# Shaping a nanobody against a DUF2188 domain-containing protein

The target is a DUF2188 domain-containing protein: MSESTVRCWLVKREFGDRNIVTIVYATPDGTQYQRRERSSTALQTGSPVTAAADIPESDLEAVSDDEIRERYATEATRTANQYDPDEPI

The starting nanobody, numbered sequentially along its chain: EVKLVESGGGLVQPGGSLRLSCAASGSTADILLMGWYRQTPGKQRDLVADISSGGYTYYGDSVKGRFTISRDNTKNTVYLQMNSLKPEDTAVYYCYGATLDLDTYWGQGTQVTVSS

Here is the predicted structure of the unmutated complex.
């Protein structure tokens, strides 16, 4: 039924080949993340990318690299200070 | 509780320089980010620059190349060197500090005015 969710913040949006956009949300401490890949078309016709997302804990992966963990923590904290959770960015 | 004490603002001619300082005191061990936002009356505040305790920096597009942020973790102090100042840099500059728990602390702001 209901599953525990964690508020995660946008830490990466990268435009790649073949109109694929990589979107990463991470926990504020940078220890867990969810990677999403979306086509540019799906982003234009669907819901906008928001500053935060509430993600089921089972959908999060651990960040194994210490440098990436620190970078995600930095980016997540920066995003949380700039935007309301539901704000499109 | 964290307190932020800002200094260094003022009036300068276009092309000039100013250096802002912000010192944090109190429960500072958890401060991840320190930096500045700025705000012009009637406008949203903008993130100018910040720097993490590990040295990761961010600069807003309008200041990149002209402003340099640095941090002395032993003094819990952040510095913003502002070079090549333009009239559009005129704003109130607010020091901020943020923790991993997403607690945010703000200074009272310092006016920077760039005019001929």
């Amino acid at each position: 039924m209901s599953e525990s969710t964690v508020r995660c913040w946008l830490v990466k949006r990268e435009f790649g080949d073949r109109n694929i956009v990589t979107i990463v949300y991470a926990t504020p401490d940078g220890t867990q993340y969810q990677r999403r890949e979306r086509s540019s078309t799906a982003l234009q016709t669907g819901s906008p990318v928001t500053a935060a997302a509430d993600i089921p804990e089972s959908d999060l992966e651990a960040v194994s690299d210490d440098e990436i963990r620190e970078r995600y923590a930095t980016e997540a904290t920066r995003t949380a200070n700039q935007y309301d959770p539901d704000e499109p960015i | 509780e964290v307190k932020l004490v800002e200094s260094g603002g003022g009036l300068v001619q276009p092309g000039g320089s100013l250096r802002l300082s912000c010192a944090a005191s109190g429960s500072t061990a958890d401060i991840l980010l320190m930096g500045w936002y700025r705000q012009t009356p009637g406008k949203q505040r903008d993130l100018v620059a910040d720097i993490s305790s590990g040295g990761y920096t961010y600069y807003g597009d309008s200041v990149k190349g002209r402003f340099t942020i640095s941090r002395d973790n032993t003094k819990n102090t952040v510095y913003l060197q502002m070079n090549s100042l333009k009239p559009e840099d005129t704003a109130v500059y607010y020091c901020y500090g943020a923790t991993l728990d997403l607690d945010t602390y703000w200074g009272q702001g310092t006016q920077v005015t760039v005019s001929s």

All structures and effects on binding here are computed estimates, untested by experiment.

## CDR2 and its neighbors

The first candidate is S52N+S53R, in the binder's CDR2 loop. Ser52 rests against the target's Thr74, while Ser53 has no steady partner. Our model estimates that the pair boosts binding, making this the current lead. Asn52 hydrogen-bonds to Thr74, and Arg53 forms a salt bridge with target Glu70. These gains probably outweigh the losses, which include binder Gly54's backbone hydrogen bond to Glu70.

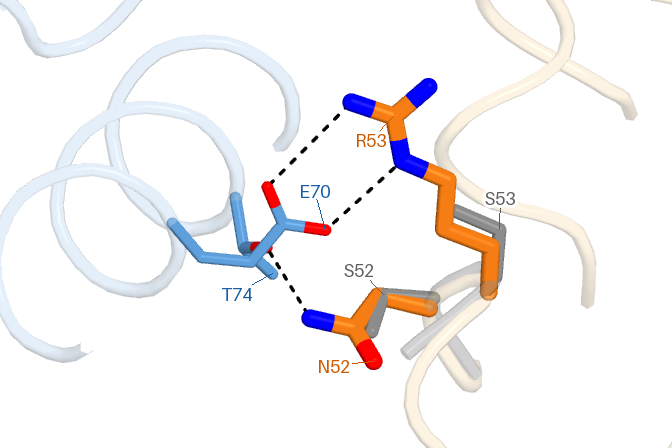
S52N+S53R, with old side chains in gray, new ones in orange, and target Glu70 and Thr74 in blue. Here and below, any dashes link polar atoms that lie close in one sampled model; only those that persist from model to model count as bonds in the text.

L33D+Y96H changes CDR1's Leu33, which lies against target Thr77 and Arg78, and CDR3's Tyr96, which grazes target Asn81. The model expects greatly diminished binding and cannot place the binder reliably. Putting a charge in leucine's packed position may be costly.

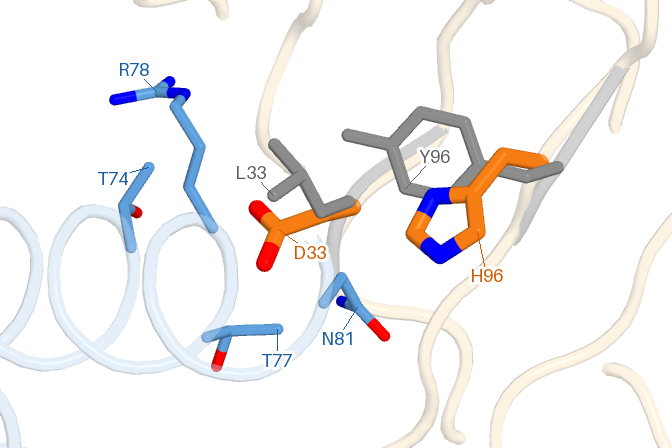
L33D+Y96H overlaid on the lead's pose, near target Thr77, Arg78 and Asn81.

G54R+Y56W returns to CDR2. Gly54 now lacks a steady contact, while Tyr56 touches target Arg71 and Thr74 and hydrogen-bonds to Glu75. This candidate is predicted to outperform the current lead and replaces it. Arg54 forms salt bridges with target Asp66 and Glu70, and Trp56 lies across Glu67, Glu70 and Arg71. Positive charge and a broad ring plausibly both suit this acidic stretch of helix.

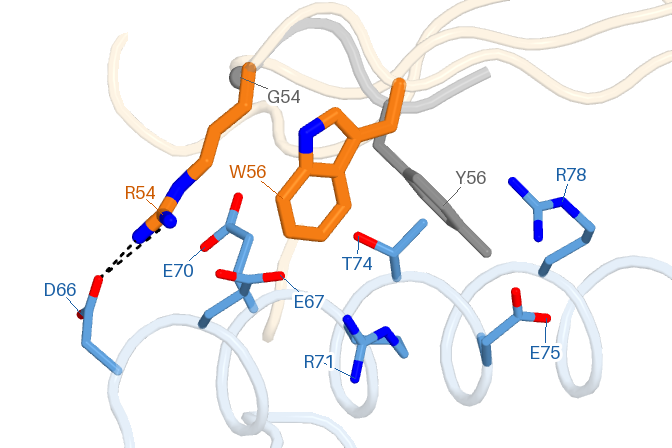
G54R+Y56W with target residues including Asp66, Glu67, Glu70 and Arg71.

R53Y+T104L replaces Arg53, paired with target Glu70, and CDR3's Thr104, hydrogen-bonded to target Asn81. Predicted binding trails the current lead by a wide margin. Tyr53 offers Glu70 a neutral hydrogen bond, Leu104 merely leans on Asn81, and binder Arg54 loses its bridge to Asp66. Weaker polar pairing at both ends of the helix is the likely cause.

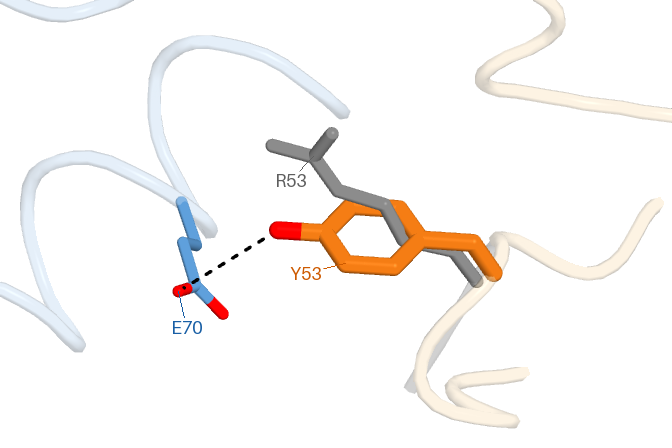
R53Y beside target Glu70.

R54L+Y58F alters Arg54, which bridges target Asp66 and Glu70, and Tyr58, which sits against target Arg78. Our model estimates that this reduces binding. Leu54 still touches Glu70 and Phe58 still meets Arg78, so the missing positive charge is the more obvious suspect.

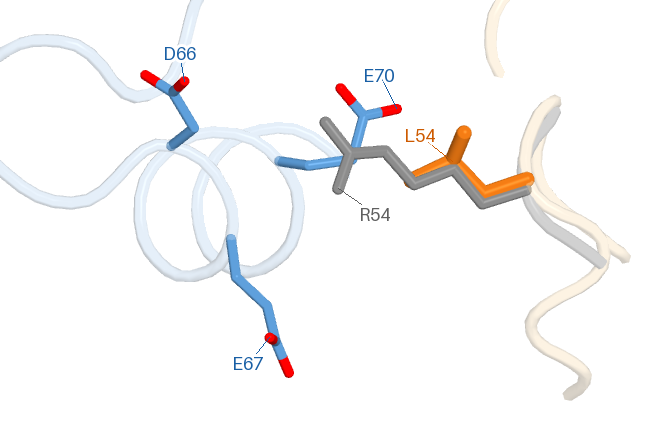
R54L beside target Asp66, Glu67 and Glu70.

N52S+R54S changes the same arginine along with Asn52, the hydrogen-bond partner of target Thr74. Given these changes, the model expects much weaker binding. Ser52 touches Thr74 without bonding to it, Ser54 hydrogen-bonds to target Glu70, and the unchanged Arg53 loses its hold on Glu70. The loop's contacts appear to depend on one another.

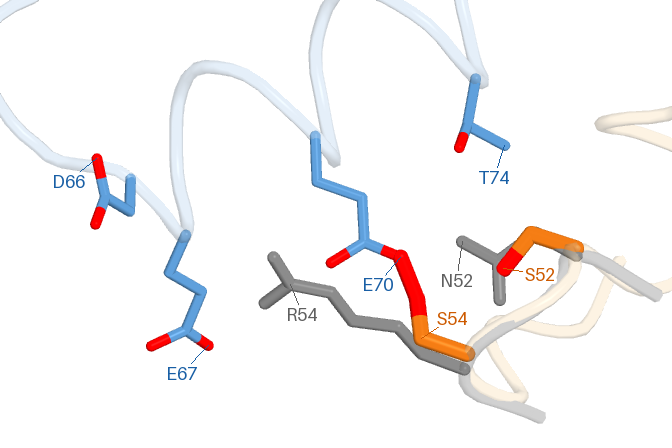
N52S+R54S with target Asp66, Glu67, Glu70 and Thr74.

## Along the target helix

R54N+A98Y swaps the salt-bridging Arg54 and CDR3's Ala98, which just brushes target Thr77 and Asn81. The candidate is predicted to fall far short of the current lead, with no dependable bound arrangement. Lost charge, crowding by tyrosine, or both could be responsible.

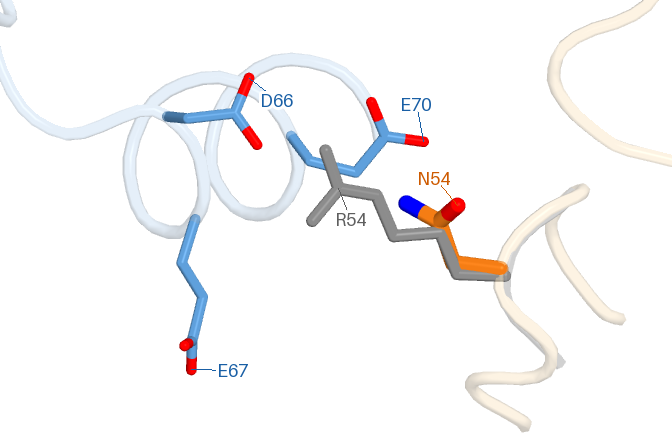
R54N overlaid on the lead's pose, near target Asp66, Glu67 and Glu70.

D50E+A98Y combines that same alanine replacement with a change to CDR2's Asp50, the salt-bridge partner of target Arg78. Computed binding lags far behind the lead, and the placement is uncertain. Tyr98 is shared with the previous candidate, suggesting limited room there, though the longer Glu50 might also misalign the bridge.

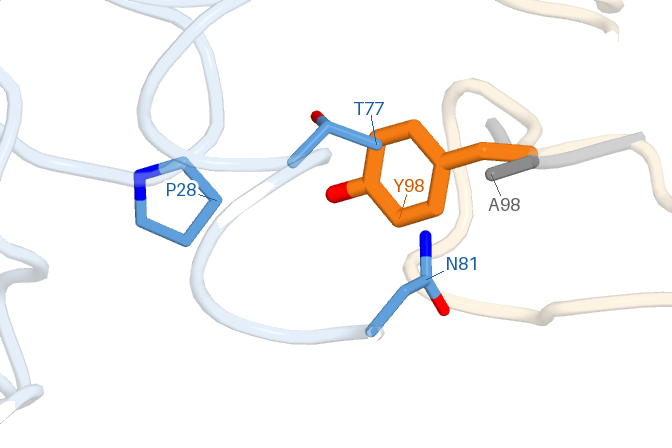
A98Y superimposed on the lead's pose, with target Pro28, Thr77 and Asn81.

L32I+A98E+L102W changes Leu32, which touches target Ala73, the lightly engaged Ala98, and Leu102, which nestles among target Trp9, Pro28, Thr77 and Ala80. Our model estimates a steep drop in binding and yields no trustworthy complex. Tryptophan may overfill the leucine's niche, and glutamate may fit poorly at position 98.

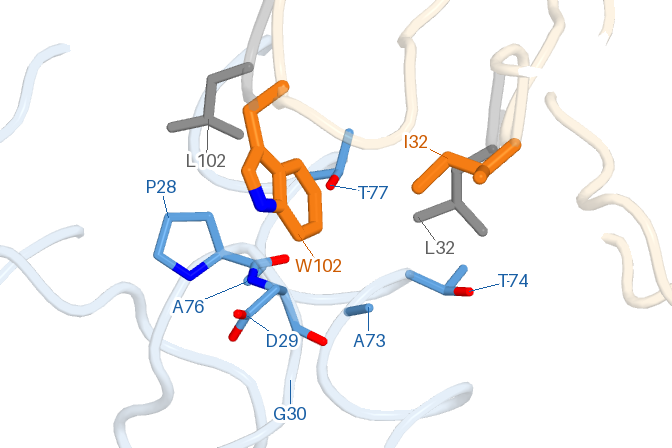
L32I+L102W overlaid on the lead's pose, near target Pro28, Ala73 and Thr77.

In L33E+D50G+Y96F, the outgoing Leu33 contacts target Thr74, Thr77 and Arg78, Asp50 pairs with Arg78, and Tyr96 skims Asn81. The model expects far poorer binding and settles on no clear orientation. Giving up hydrophobic packing and an established salt bridge together is a plausible cause.

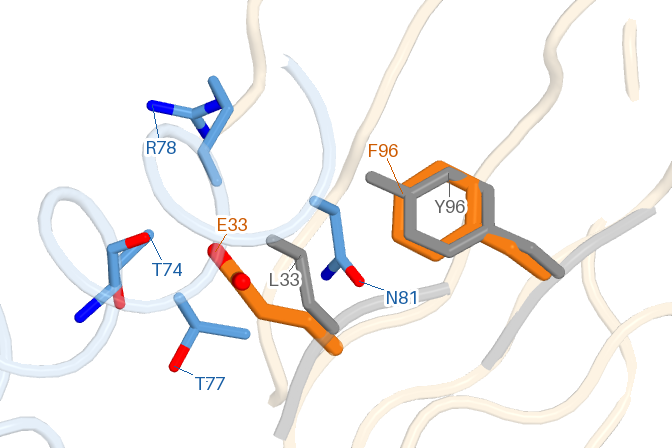
L33E+Y96F superimposed on the lead's pose, with target Thr74, Thr77, Arg78 and Asn81.

L33F+T104I enlarges that same leucine and replaces Thr104, whose hydrogen bond goes to target Asn81. This binder is predicted to underperform the lead badly, and its contacts cannot be read with confidence. Position 33 may need leucine's shape as well as its hydrophobicity, but the lost hydroxyl at 104 could also explain the result.

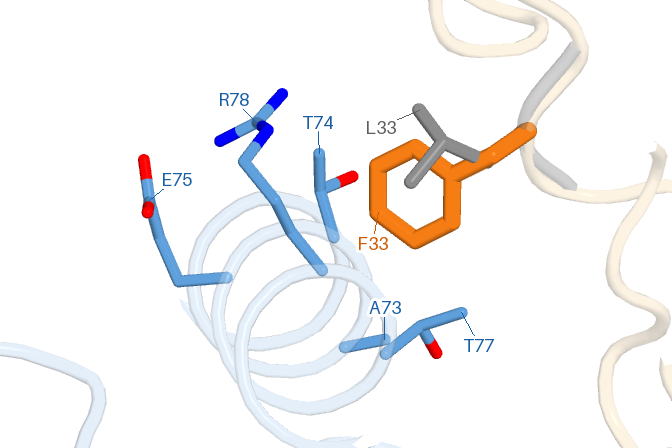
L33F overlaid on the lead's pose, near target Thr74, Thr77 and Arg78.

L32R+N52H replaces Leu32, against target Ala73, and Asn52, bonded to target Thr74. Modeled binding falls far below the lead's, without a reliable docking geometry. Larger side chains may crowd these adjacent helix residues.

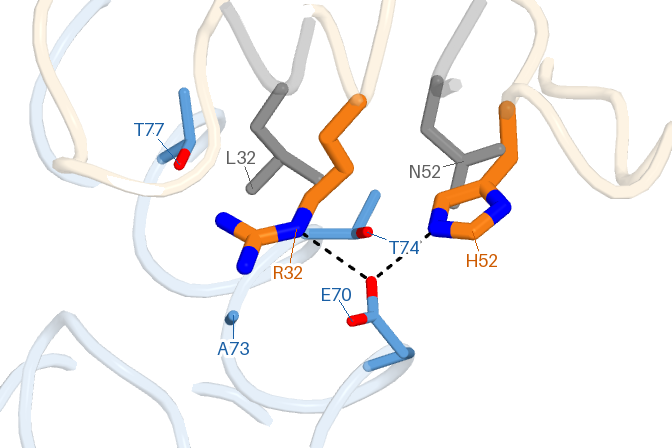
L32R+N52H with target Glu70, Ala73, Thr74 and Thr77.

## CDR3 and the flanking contacts

L32F+Y96D+T104A changes Leu32 at target Ala73, plus Tyr96 and Thr104, which respectively graze and hydrogen-bond to target Asn81. Our model estimates that binding diminishes. Phe32 spreads over target Glu70, Ala73 and Thr74, and Asp96 bonds to Asn81, which Ala104 hardly reaches. These contacts do not readily explain the decline.

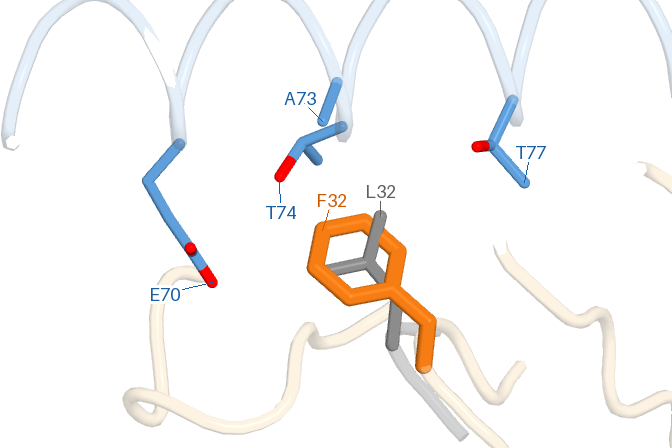
L32F with target Glu70, Ala73, Thr74 and Thr77.

T99Y+L100K+D103T alters loosely engaged parts of CDR3. Thr99 brushes target Thr77, Leu100 skims target Pro28, Asp29 and Ala73, and Asp103 has no lasting contact. The model expects improved binding, and this becomes the current lead. Lys100 settles against Asp29 and Ala73, while Tyr99 stays marginal and Thr103 unengaged. Adding lysine and removing an acid may suit the target's nearby negative charges, though no single change can be credited.

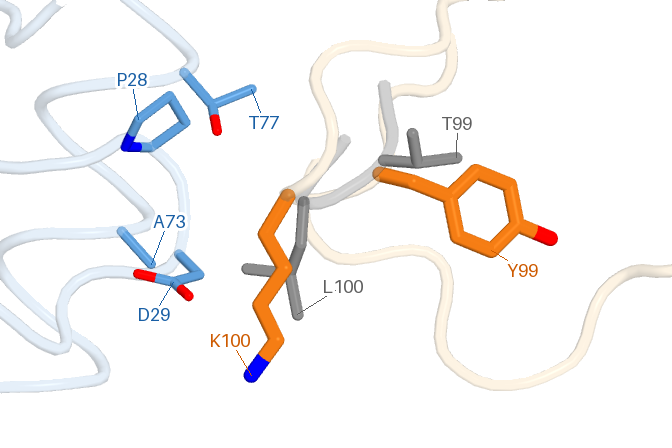
T99Y+L100K with target Pro28, Asp29, Ala73 and Thr77.

L32I+Y96W+L102I revisits Leu32 on target Ala73, Tyr96 beside target Asn81, and Leu102, now against target Pro28, Thr77 and Ala80. It is predicted to underperform the new lead. Ile32 keeps Ala73 and Trp96 presses on Asn81, but Ile102 loses Thr77. Binder Arg54 also loses its bridge to Glu70, and Lys100 its contact with Ala73. Altered side-chain shapes may shift how the binder sits.

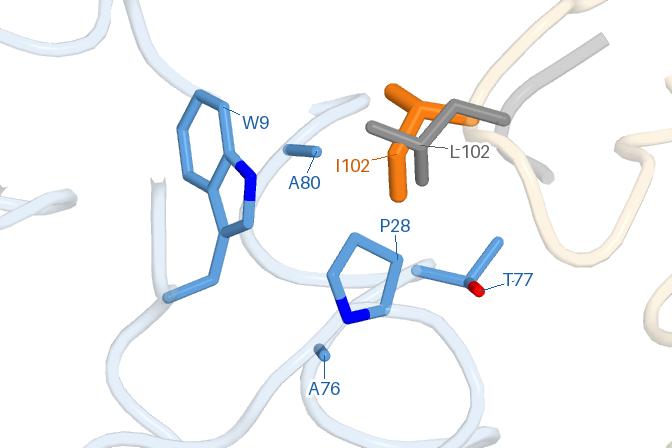
L102I among target Trp9, Pro28, Ala76, Thr77 and Ala80.

## Around target Thr74 and Arg78

N52G+A98G removes the side chains of Asn52, bonded to target Thr74, and Ala98, close to target Thr77 and Asn81. Predicted binding trails the current lead. Both glycines make only glancing contact. Binder Lys100 gains a salt bridge to target Glu70, but Arg54 loses its own, and Leu102 slips off Thr77. The missing hydrogen bond and added flexibility may loosen the fit.

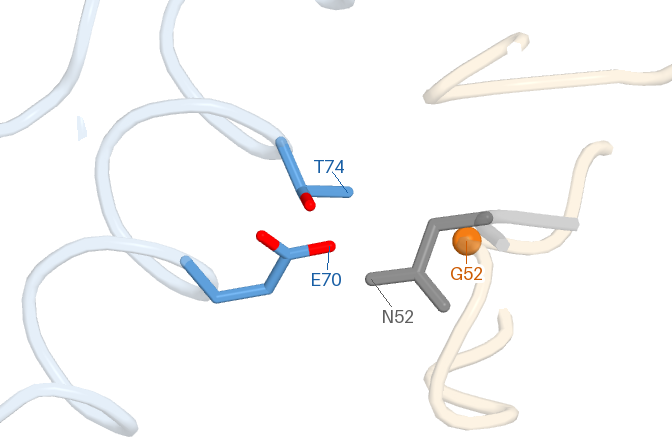
N52G beside target Glu70 and Thr74.

D50Y+Y58M changes Asp50, which forms a salt bridge with target Arg78, and Tyr58, which rests against it. Our model estimates a large loss of binding and finds no convincing placement. Arg78 would lose both its countercharge and its aromatic neighbor, a likely reason.

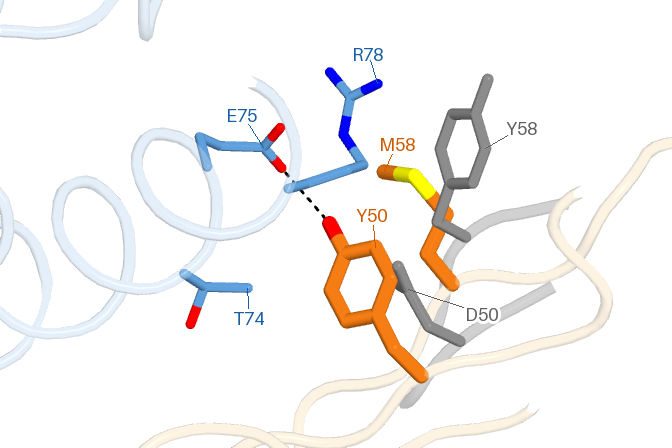
D50Y+Y58M overlaid on the lead's pose, with target Thr74, Glu75 and Arg78.

## The whole interface

The best design carries S52N+S53R, G54R+Y56W and T99Y+L100K+D103T, and is predicted to bind far better than the start.

Its sequence: EVKLVESGGGLVQPGGSLRLSCAASGSTADILLMGWYRQTPGKQRDLVADINRRGWTYYGDSVKGRFTISRDNTKNTVYLQMNSLKPEDTAVYYCYGAYKDLTTYWGQGTQVTVSS

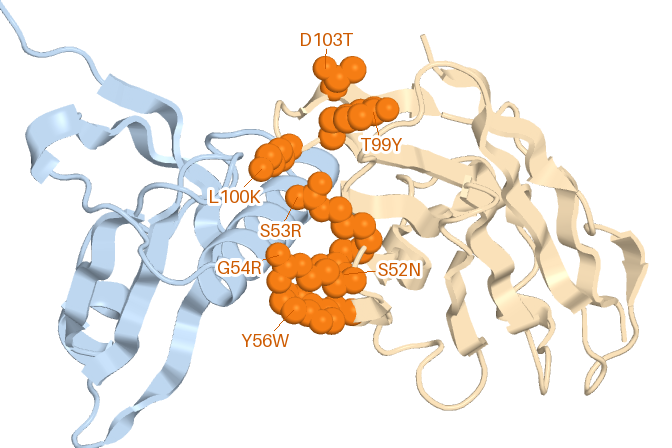
The final complex, with the target in pale blue, the binder in pale orange, and side chains that differ from the start as orange spheres.

Because every candidate combines changes, preferences at single positions are inferences. The predictions favor positive charge facing the target's acids: binder Arg53 and Arg54 at the Asp66 and Glu70 patch, and Lys100 near Asp29. They also favor a broad aromatic at binder position 56, and hydrogen bonds from Asn52 and Thr104 to target Thr74 and Asn81. Target Arg78 appears best served by the binder's short, acidic Asp50 and aromatic Tyr58, while leucines at binder positions 32, 33 and 102 supply well-fitted packing.

The predictions argue against removing the CDR2 arginines or the position 52 hydrogen bond, adding acid or bulk at 33, and replacing the small Ala98. Overall, they favor a binder that matches the charges along the target helix and keeps the packing between them snug.